Editing a nanobody against a Thalassolituus cyclophilin-like protein

The starting design was a 123-residue nanobody, modelled with all three CDR loops against a cyclophilin-like domain-containing protein from an unclassified Thalassolituus. Every structure and outcome here was computed, and none was measured.

Target sequence, possibly one domain of the protein: MTVNKDILRGNQMTVPVIIEVGAIEIPAILNDTVTAAAFAEQLPFTVRVSRYEHDYCGSADDLPCDTSQLRDGWSNGDIGYGAGYFSILFSGEDESAVYKDMMIIGHVDEAYLERIAKLDASLTVTVRRT

Starting design: QVQLQESGGGLVQAGSSLRLACAATGSSIDRYDLGWYRQAPGKQRGMVAIIDFMGDTNYADSVKGRFTISRDNAKNTVYLQMNSLKPEDTATYYCHAELGGPWILSGGEYEYWGQGTQVTVSS

In silico complex, binder last:
Amino acid sequence: MTVNKDILRGNQMTVPVIIEVGAIEIPAILNDTVTAAAFAEQLPFTVRVSRYEHDYCGSADDLPCDTSQLRDGWSNGDIGYGAGYFSILFSGEDESAVYKDMMIIGHVDEAYLERIAKLDASLTVTVRRT
Amino acid sequence: QVQLQESGGGLVQAGSSLRLACAATGSSIDRYDLGWYRQAPGKQRGMVAIIDFMGDTNYADSVKGRFTISRDNAKNTVYLQMNSLKPEDTATYYCHAELGGPWILSGGEYEYWGQGTQVTVSS
């Protein structure tokens, strides 16, 4: 029974979500940042995004941000939210450390990264609770 | 690192059209805000047209309705279509690129300039 308590405590630190893109549902987890918590409160969240070299990006309303939680760079699969934008970062992690002050709010299931990288140039993305 | 190269300048008569092109090399420009600036002798460099990474445009009042900025990210190129040219449009035209969105680069390299192309409009 100790294993079940540890699993439950770990799962309660993060918020599982689904990223809907057309007929595709991509599992993701929101982290425990102030911004991620505020983002979770406004779900479902719908945004029109376009594909760029390393991300799908679209305009989004500002959310609260704890500047001590900003990071340099990203890992592929990270979800960014800040400075008026929502992003799904699907590539470029090895060169990303030069980018400063990134607000990372979550991460997609990495099994989907190759599929994400090949989606349409313009998408409607909906994020919802599981 | 982005390098920018302008082309398409020249000597034309008033009322003519020109199309400037700015080809970028080194990195993709698709995440960059792009622009055309111009400088006439004895004047400061001024904005002519900008197109952000999402495709939204803004123009100097003196060129609205006559000039059109566009971008072709697949060709790594930004264009300025200049119609109904006037002698006051005579200037060196510079291509400009600046990283778009919330991203901040360490080391301070956020913008790049081309070498310029001359446009001369005779009356």

Numbering runs sequentially along each chain and follows no antibody scheme. In the binder's CDR1, Asp30 and Arg31 met target Tyr52, Glu53 and Asp55. In CDR2, Phe53 and Met54 covered the patch around target Cys57 and Tyr85. CDR3 set Trp103 among hydrophobic side chains and ran alongside the target backbone from Val98 to Lys100. Each design was made from the best so far, called the parent.

The first edit was Ser106→His. The serine lay against target Lys100 and hydrogen-bonded to the backbone of Val98. The predicted call was reduced binding, and the parent stayed. No reliable pose emerged, so it is only a guess that the bulkier ring disturbed this close approach.

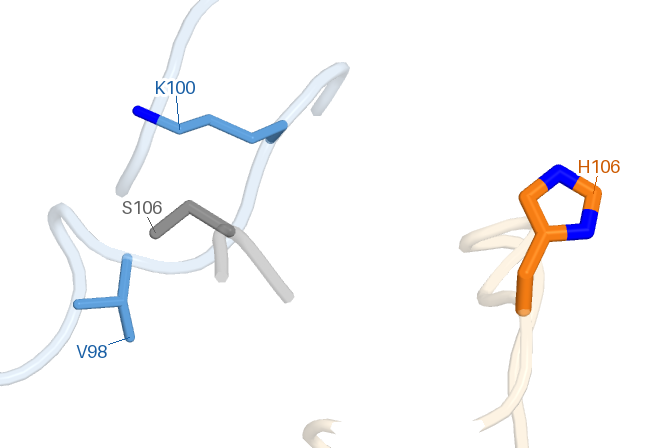
Ser106→His laid onto the parent's pose, with the old side chain gray, the new one orange, and target Val98 and Lys100 blue. Here and below, any dashes link polar atoms that lie close in one sampled model; only those that persist from model to model count as bonds in the text.

Trp103→Ile changed the residue nestled against target Trp74, Leu89, Tyr99 and Met102. The computed verdict was destabilizing for binding. Isoleucine still touched target Tyr99 and Met102 but missed Trp74 and Leu89, probably because it was too short to fill the space the indole had occupied.

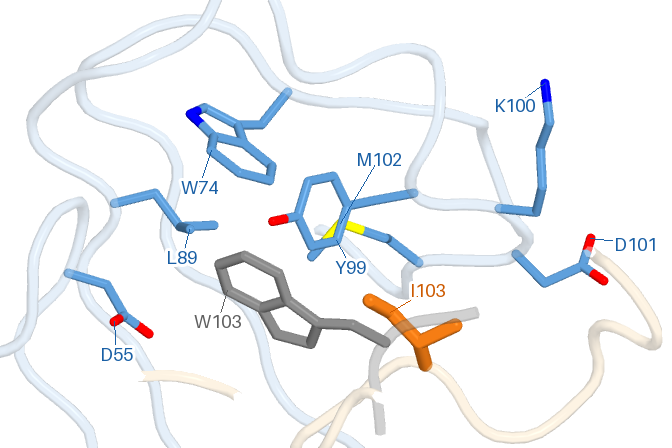
Trp103→Ile among target Trp74, Leu89, Tyr99 and Met102.

Asp30→Arg and Arg31→Ala came together. The aspartate touched target Tyr52 and Glu53, bonding to the latter's backbone, while the arginine lay on target Tyr52 and Cys57 and formed a salt bridge with Asp55. The pair seemed strongly unfavorable to predicted binding and was dropped. The binder could not be placed with confidence. Losing the salt bridge was a plausible cause, though either edit could have contributed.

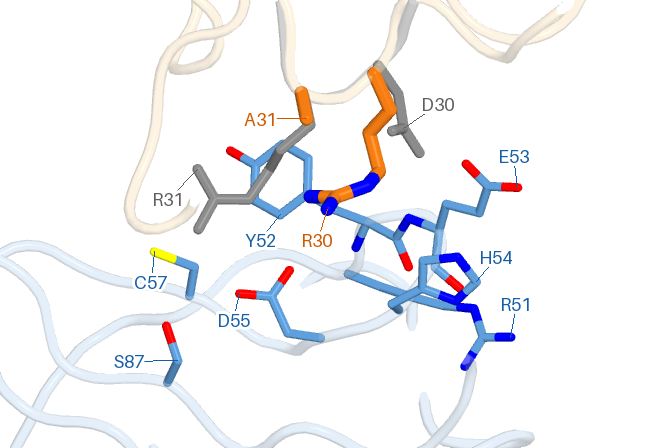
Asp30→Arg and Arg31→Ala laid onto the parent's pose, near target Tyr52, Glu53 and Asp55.

Asp30→Val was paired with Ile104→Arg. The aspartate sat close to the like charge of target Glu53, and the isoleucine shared a backbone hydrogen bond with target Lys100. In the prediction this design outperformed the parent and replaced it. Val30 made no lasting contact, while Arg104 kept the backbone bond and added a salt bridge to target Asp101. Binder Met54 also reached target Cys57. Relief of repulsion, the new charge pair, or both may have helped.

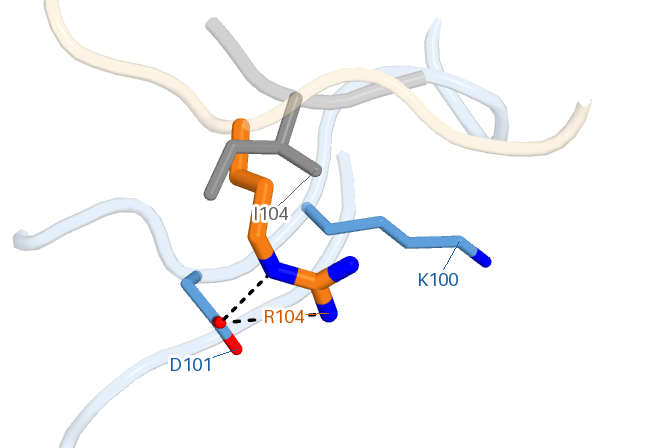
Ile104→Arg beside target Lys100 and Asp101.

Next came Arg31→Phe and Phe53→Leu. The arginine engaged target Tyr52 and Asp55, and the phenylalanine rested on target Tyr52, Cys57 and Tyr85. Predicted binding fell sharply, and neither edit was kept. The binder adopted another pose, with Phe31 against target Pro27, Ala28, Ile29, Val108 and Asp109, and Leu53 without a consistent partner. Removing the salt bridge may have released CDR1 from its site.

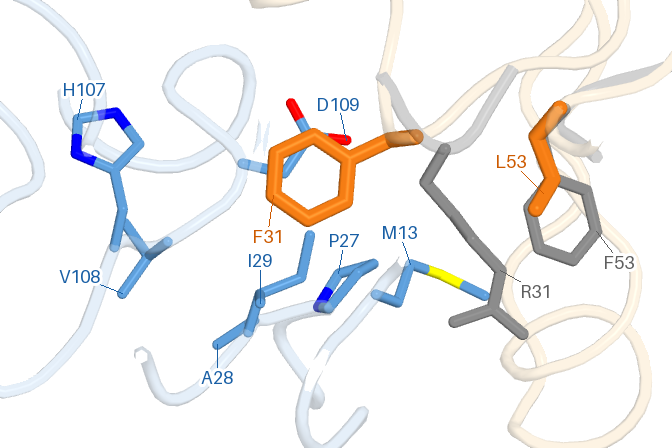
Arg31→Phe and Phe53→Leu, with the parent laid onto the new pose, near target Pro27, Ile29 and Val108.

Asp52→Asn and Leu105→Gly altered an aspartate hydrogen-bonded to target Tyr85 and a leucine leaning on target Tyr99. The modelled verdict was stabilizing for binding, and this became the parent. Asn52 now rested against target Tyr85, which gained a hydrogen bond from binder Asp33. Gly105 bonded backbone to backbone with target Lys100, and binder Pro102 reached target Gly80. Glycine's flexibility may have let the loop settle closer, although its effect was not separated from the asparagine's.

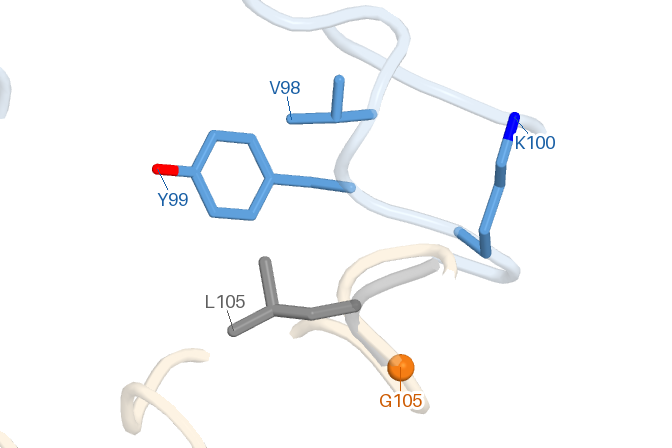
Leu105→Gly alongside target Val98, Tyr99 and Lys100.

Trp103→Phe and Tyr110→Ser shrank two CDR3 aromatics. The tryptophan contacted target Trp74, Tyr99 and Met102, and the tyrosine also lay on target Tyr99. Placed in the parent, the pair appeared highly unfavorable to computed binding. Phe103 kept those neighbors and added target Leu89, whereas Ser110 lost contact. The contacts alone did not explain so large a drop, though a smaller ring might fill the hydrophobic site less snugly.

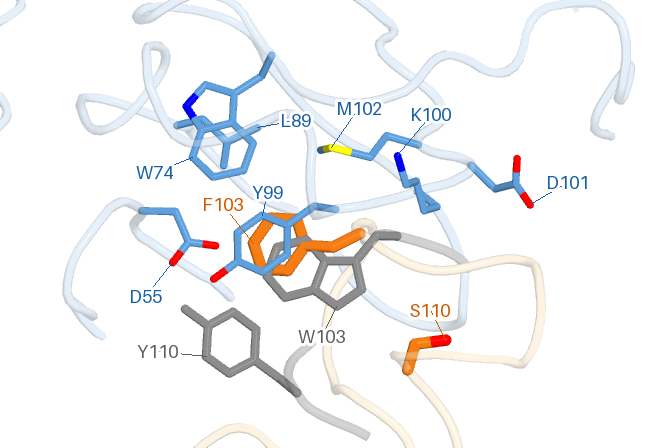
Trp103→Phe and Tyr110→Ser with target Trp74, Leu89, Tyr99 and Met102.

Leu99→Gln put an amide in place of a leucine that touched target Tyr99. The binder was predicted to perform about like the parent, which was retained. Glutamine kept the contact and added a hydrogen bond to the same tyrosine. That bond perhaps only repaid the cost of taking a polar group out of water.

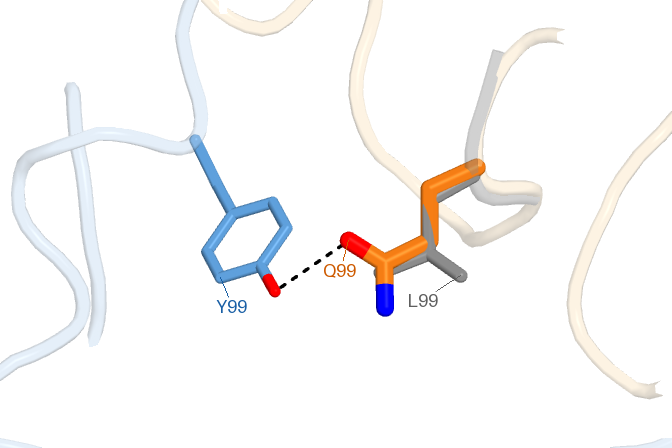
Leu99→Gln next to target Tyr99.

Pro102→Gln was combined with Arg104→Met. The proline fitted against target Gly80, Tyr81, Tyr85 and Ser87, while the arginine touched target Leu70 and Asp101 and bonded to the Lys100 backbone. The predicted call was greatly reduced binding. Gln102 lay instead on target Gly82 and Met102, and the backbone bond from Met104 went to target Asp101. Binder Asp33 lost target Tyr85, and binder Tyr110 traded target Tyr99 for the Val98 backbone. CDR3 had apparently slipped out of register.

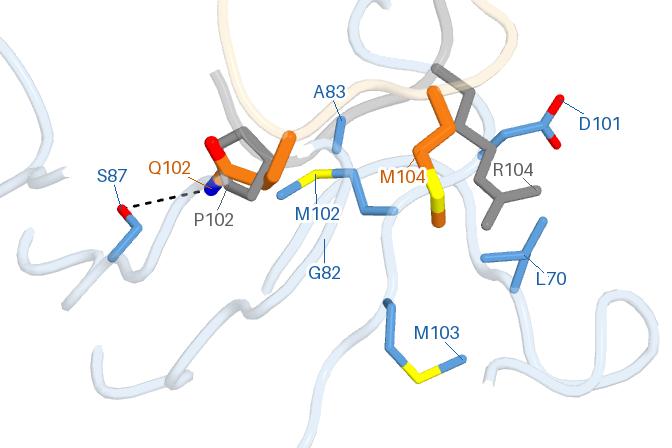
Pro102→Gln and Arg104→Met near target Leu70, Gly82, Asp101 and Met102.

Gly101→Gln and Ser106→Val enlarged two small residues. The glycine only grazed target Gly82, Ala83 and Tyr85, as the serine did target Val98 and Tyr99. The computed verdict was severely destabilizing for binding. Gln101 reached target Tyr99 and Val106 brushed target Lys100 and Asp101, but binder Arg104 and Gly105 both lost their backbone bonds to Lys100. Small residues may matter here because they leave the loop room to lie close.

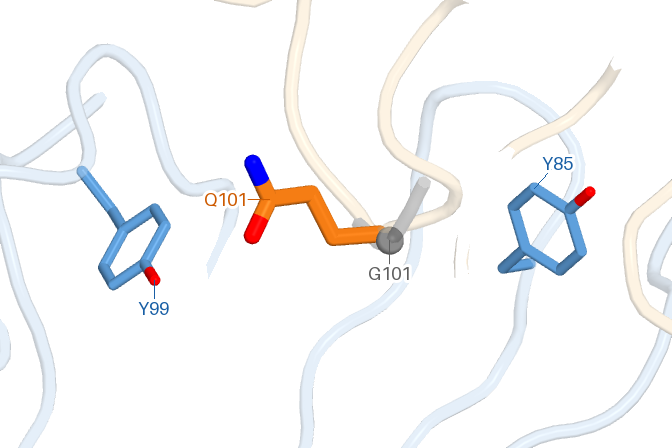
Gly101→Gln with target Tyr85 and Tyr99.

Asn52→Leu and Pro102→Arg changed two neighbors of target Tyr85, the proline also touching target Gly80, Tyr81 and Ser87. The combination seemed very unfavorable to modelled binding. It gave no trustworthy pose from which to read contacts. A long, charged arginine might fit poorly in the proline's compact site, but the leucine could share the blame.

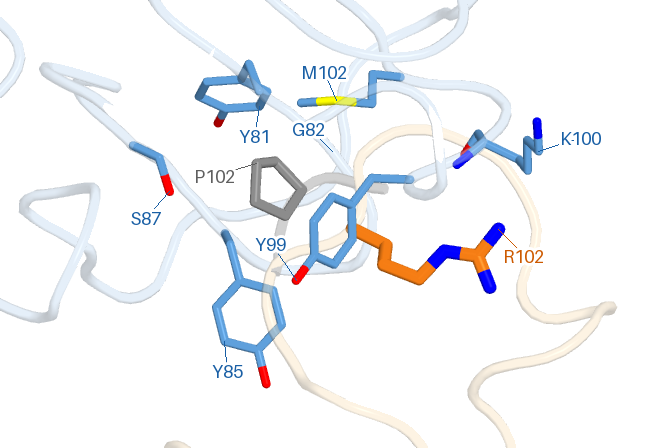
Pro102→Arg laid onto the parent's pose, near target Tyr81, Tyr85 and Ser87.

Phe53→Glu and Gly105→Asp introduced two acids. The phenylalanine covered target Tyr52, Cys57 and Tyr85, and the glycine bonded to the backbone of target Lys100. The binder was predicted to underperform the parent by a wide margin, and its placement was uncertain. Putting a charge on an aromatic patch and restricting the glycine's backbone were both plausible costs.

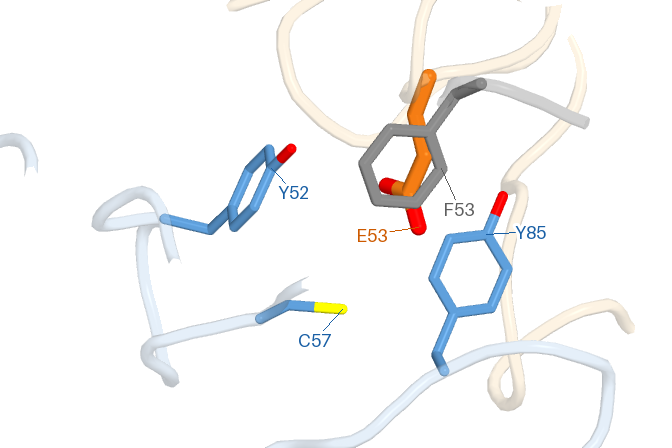
Phe53→Glu with target Tyr52, Cys57 and Tyr85.

Phe53→Leu was then made alone. The ring lay on target Tyr52, Cys57 and Tyr85, and the residue's backbone hydrogen-bonded to Tyr85. The predicted call was enhanced binding, and the edit was carried forward. Leucine gave up the cysteine but kept both tyrosines and the bond, while binder Val30 came against target Tyr52. The smaller hydrophobe may have let the loops seat better. This also pointed to Arg31→Phe as the likely problem in the earlier pairing.

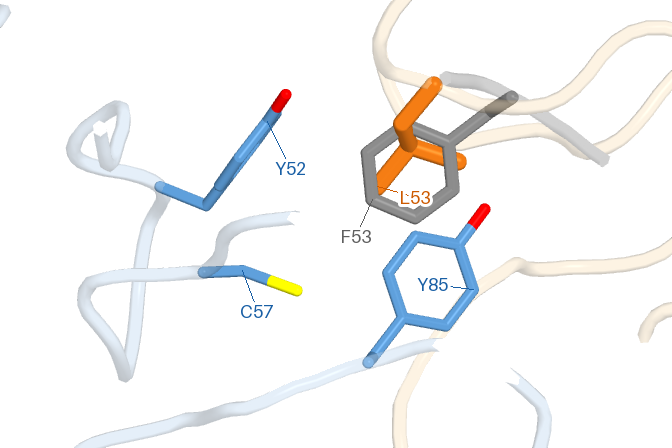
Phe53→Leu with target Tyr52, Cys57 and Tyr85.

Pro102→Gln also returned alone, with the proline now against target Gly80, Tyr85 and Ser87. The modelled verdict was strongly destabilizing for binding. Glutamine moved to target Tyr99, binder Arg104 left target Asp101, and binder Gly105 lost its bond to target Lys100. CDR2 shifted too, bringing Met54 onto target Val49 and Ser50. Proline's rigid ring probably held CDR3 in the shape its neighbors needed.

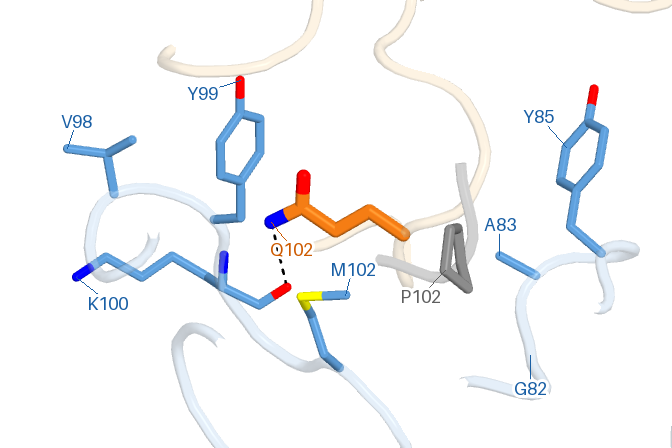
Pro102→Gln near target Tyr85, Tyr99 and Lys100.

Gly107→Ser came with Tyr110→Ala. The glycine only skimmed target Val98 and Lys100, and the tyrosine rested on target Tyr99. The pair seemed favorable to predicted binding, and the design became the parent. Ala110 had no steady partner and binder Glu109 left target Val98, but Ser107 and Ser106 both gained hydrogen bonds to that valine's backbone. The longer run of bonds may have outweighed the lost packing. Since the tyrosine was dispensable here, Trp103→Phe became the likelier cause of the earlier drop with Tyr110→Ser.

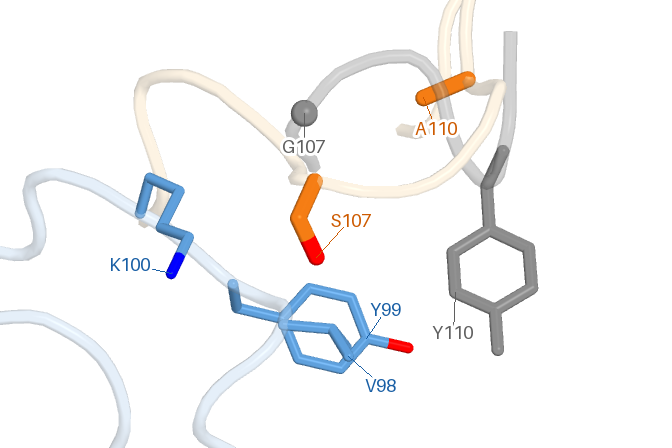
Gly107→Ser and Tyr110→Ala beside target Val98, Tyr99 and Lys100.

Leu53→Lys and Pro102→Val replaced the leucine on target Tyr52 and Tyr85 and the proline on target Gly80 and Ser87. In the prediction the binder fell far short of the parent. No dependable pose was found, but the result echoed earlier designs that charged binder position 53 or removed the proline.

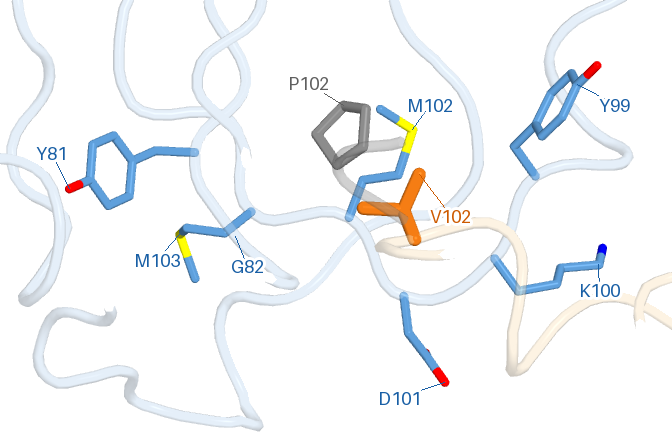
Pro102→Val laid onto the parent's pose, near target Tyr81, Gly82 and Met102.

Leu53→Ser and Ser107→Asp changed that same leucine and the serine bonded to the backbone of target Val98. The predicted call was much weaker binding. Ser53 hydrogen-bonded to target Tyr85, and Asp107 kept the backbone bond while forming a salt bridge with target Lys100. However, the leucine's packing was gone, binder Met54 left target Cys57, and binder Ser106 lost its bond to target Val98. The new polar contacts apparently could not cover those losses.

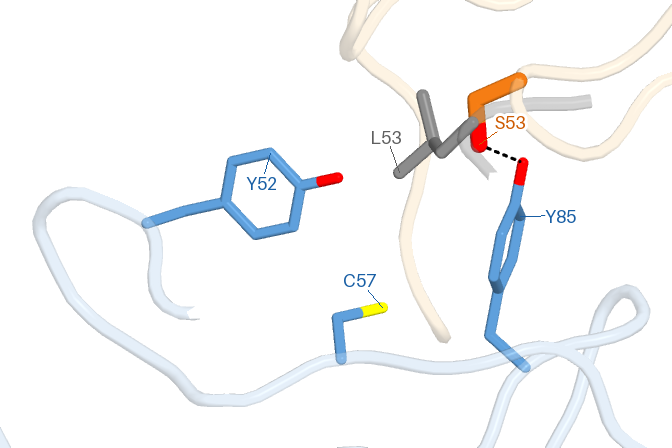
Leu53→Ser with target Tyr52, Cys57 and Tyr85.

Arg31→Leu replaced the side chain that lay on target Tyr52 and paired with target Asp55. The computed verdict was heavily destabilizing for binding, and no convincing pose remained. As a lone edit it isolated the arginine's importance, most likely as a salt-bridge partner, a role that alanine, phenylalanine and leucine cannot fill.

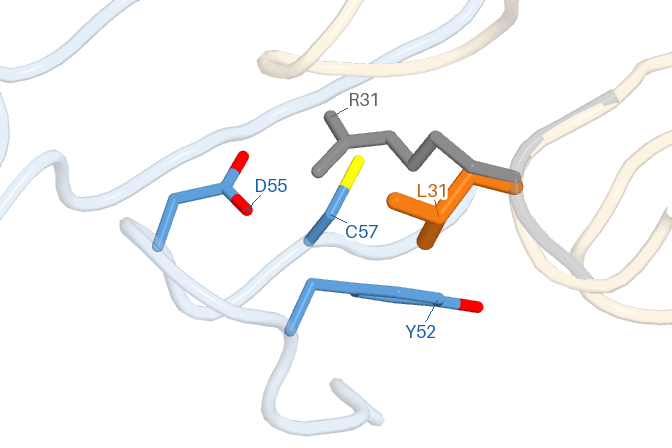
Arg31→Leu laid onto the parent's pose, near target Tyr52, Asp55 and Cys57.

The best design overall carried Asp30→Val, Asp52→Asn, Phe53→Leu, Ile104→Arg, Leu105→Gly, Gly107→Ser and Tyr110→Ala. It was predicted to bind far better than the start, and its interface was modelled with confidence.

Final design: QVQLQESGGGLVQAGSSLRLACAATGSSIVRYDLGWYRQAPGKQRGMVAIINLMGDTNYADSVKGRFTISRDNAKNTVYLQMNSLKPEDTATYYCHAELGGPWRGSSGEAEYWGQGTQVTVSS

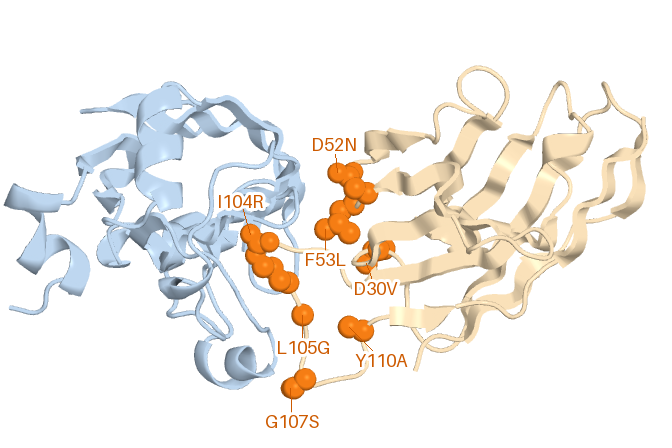
The whole final complex, with the target pale blue, the binder pale orange, and side chains that differ from the start as orange spheres.

Against this target, the predictions favor an arginine at binder position 31 to meet target Asp55, and probably an uncharged residue at 30, near target Glu53. Binder position 53 suits a hydrophobe against target Tyr52 and Tyr85, with leucine preferred to phenylalanine. Around it, binder Met54 covers target Cys57, binder Asp33 bonds to target Tyr85, and binder Asn52 and Asp56 bond to target Ser59.

In CDR3 the predictions favor proline at 102 and tryptophan at 103, the latter against target Trp74, Tyr99 and Met102. Binder residues 104 to 107 do best following the target backbone from Val98 to Lys100, with an arginine near target Asp101 and then small glycine and serine residues, though most of that evidence came from paired edits. Binder position 99 accepts leucine or glutamine, and 110 need not be aromatic. The predictions argue against replacing binder Arg31, Pro102 or Trp103 or adding bulk at 106, and less certainly against bulk at 101 or a polar or charged side chain at 53.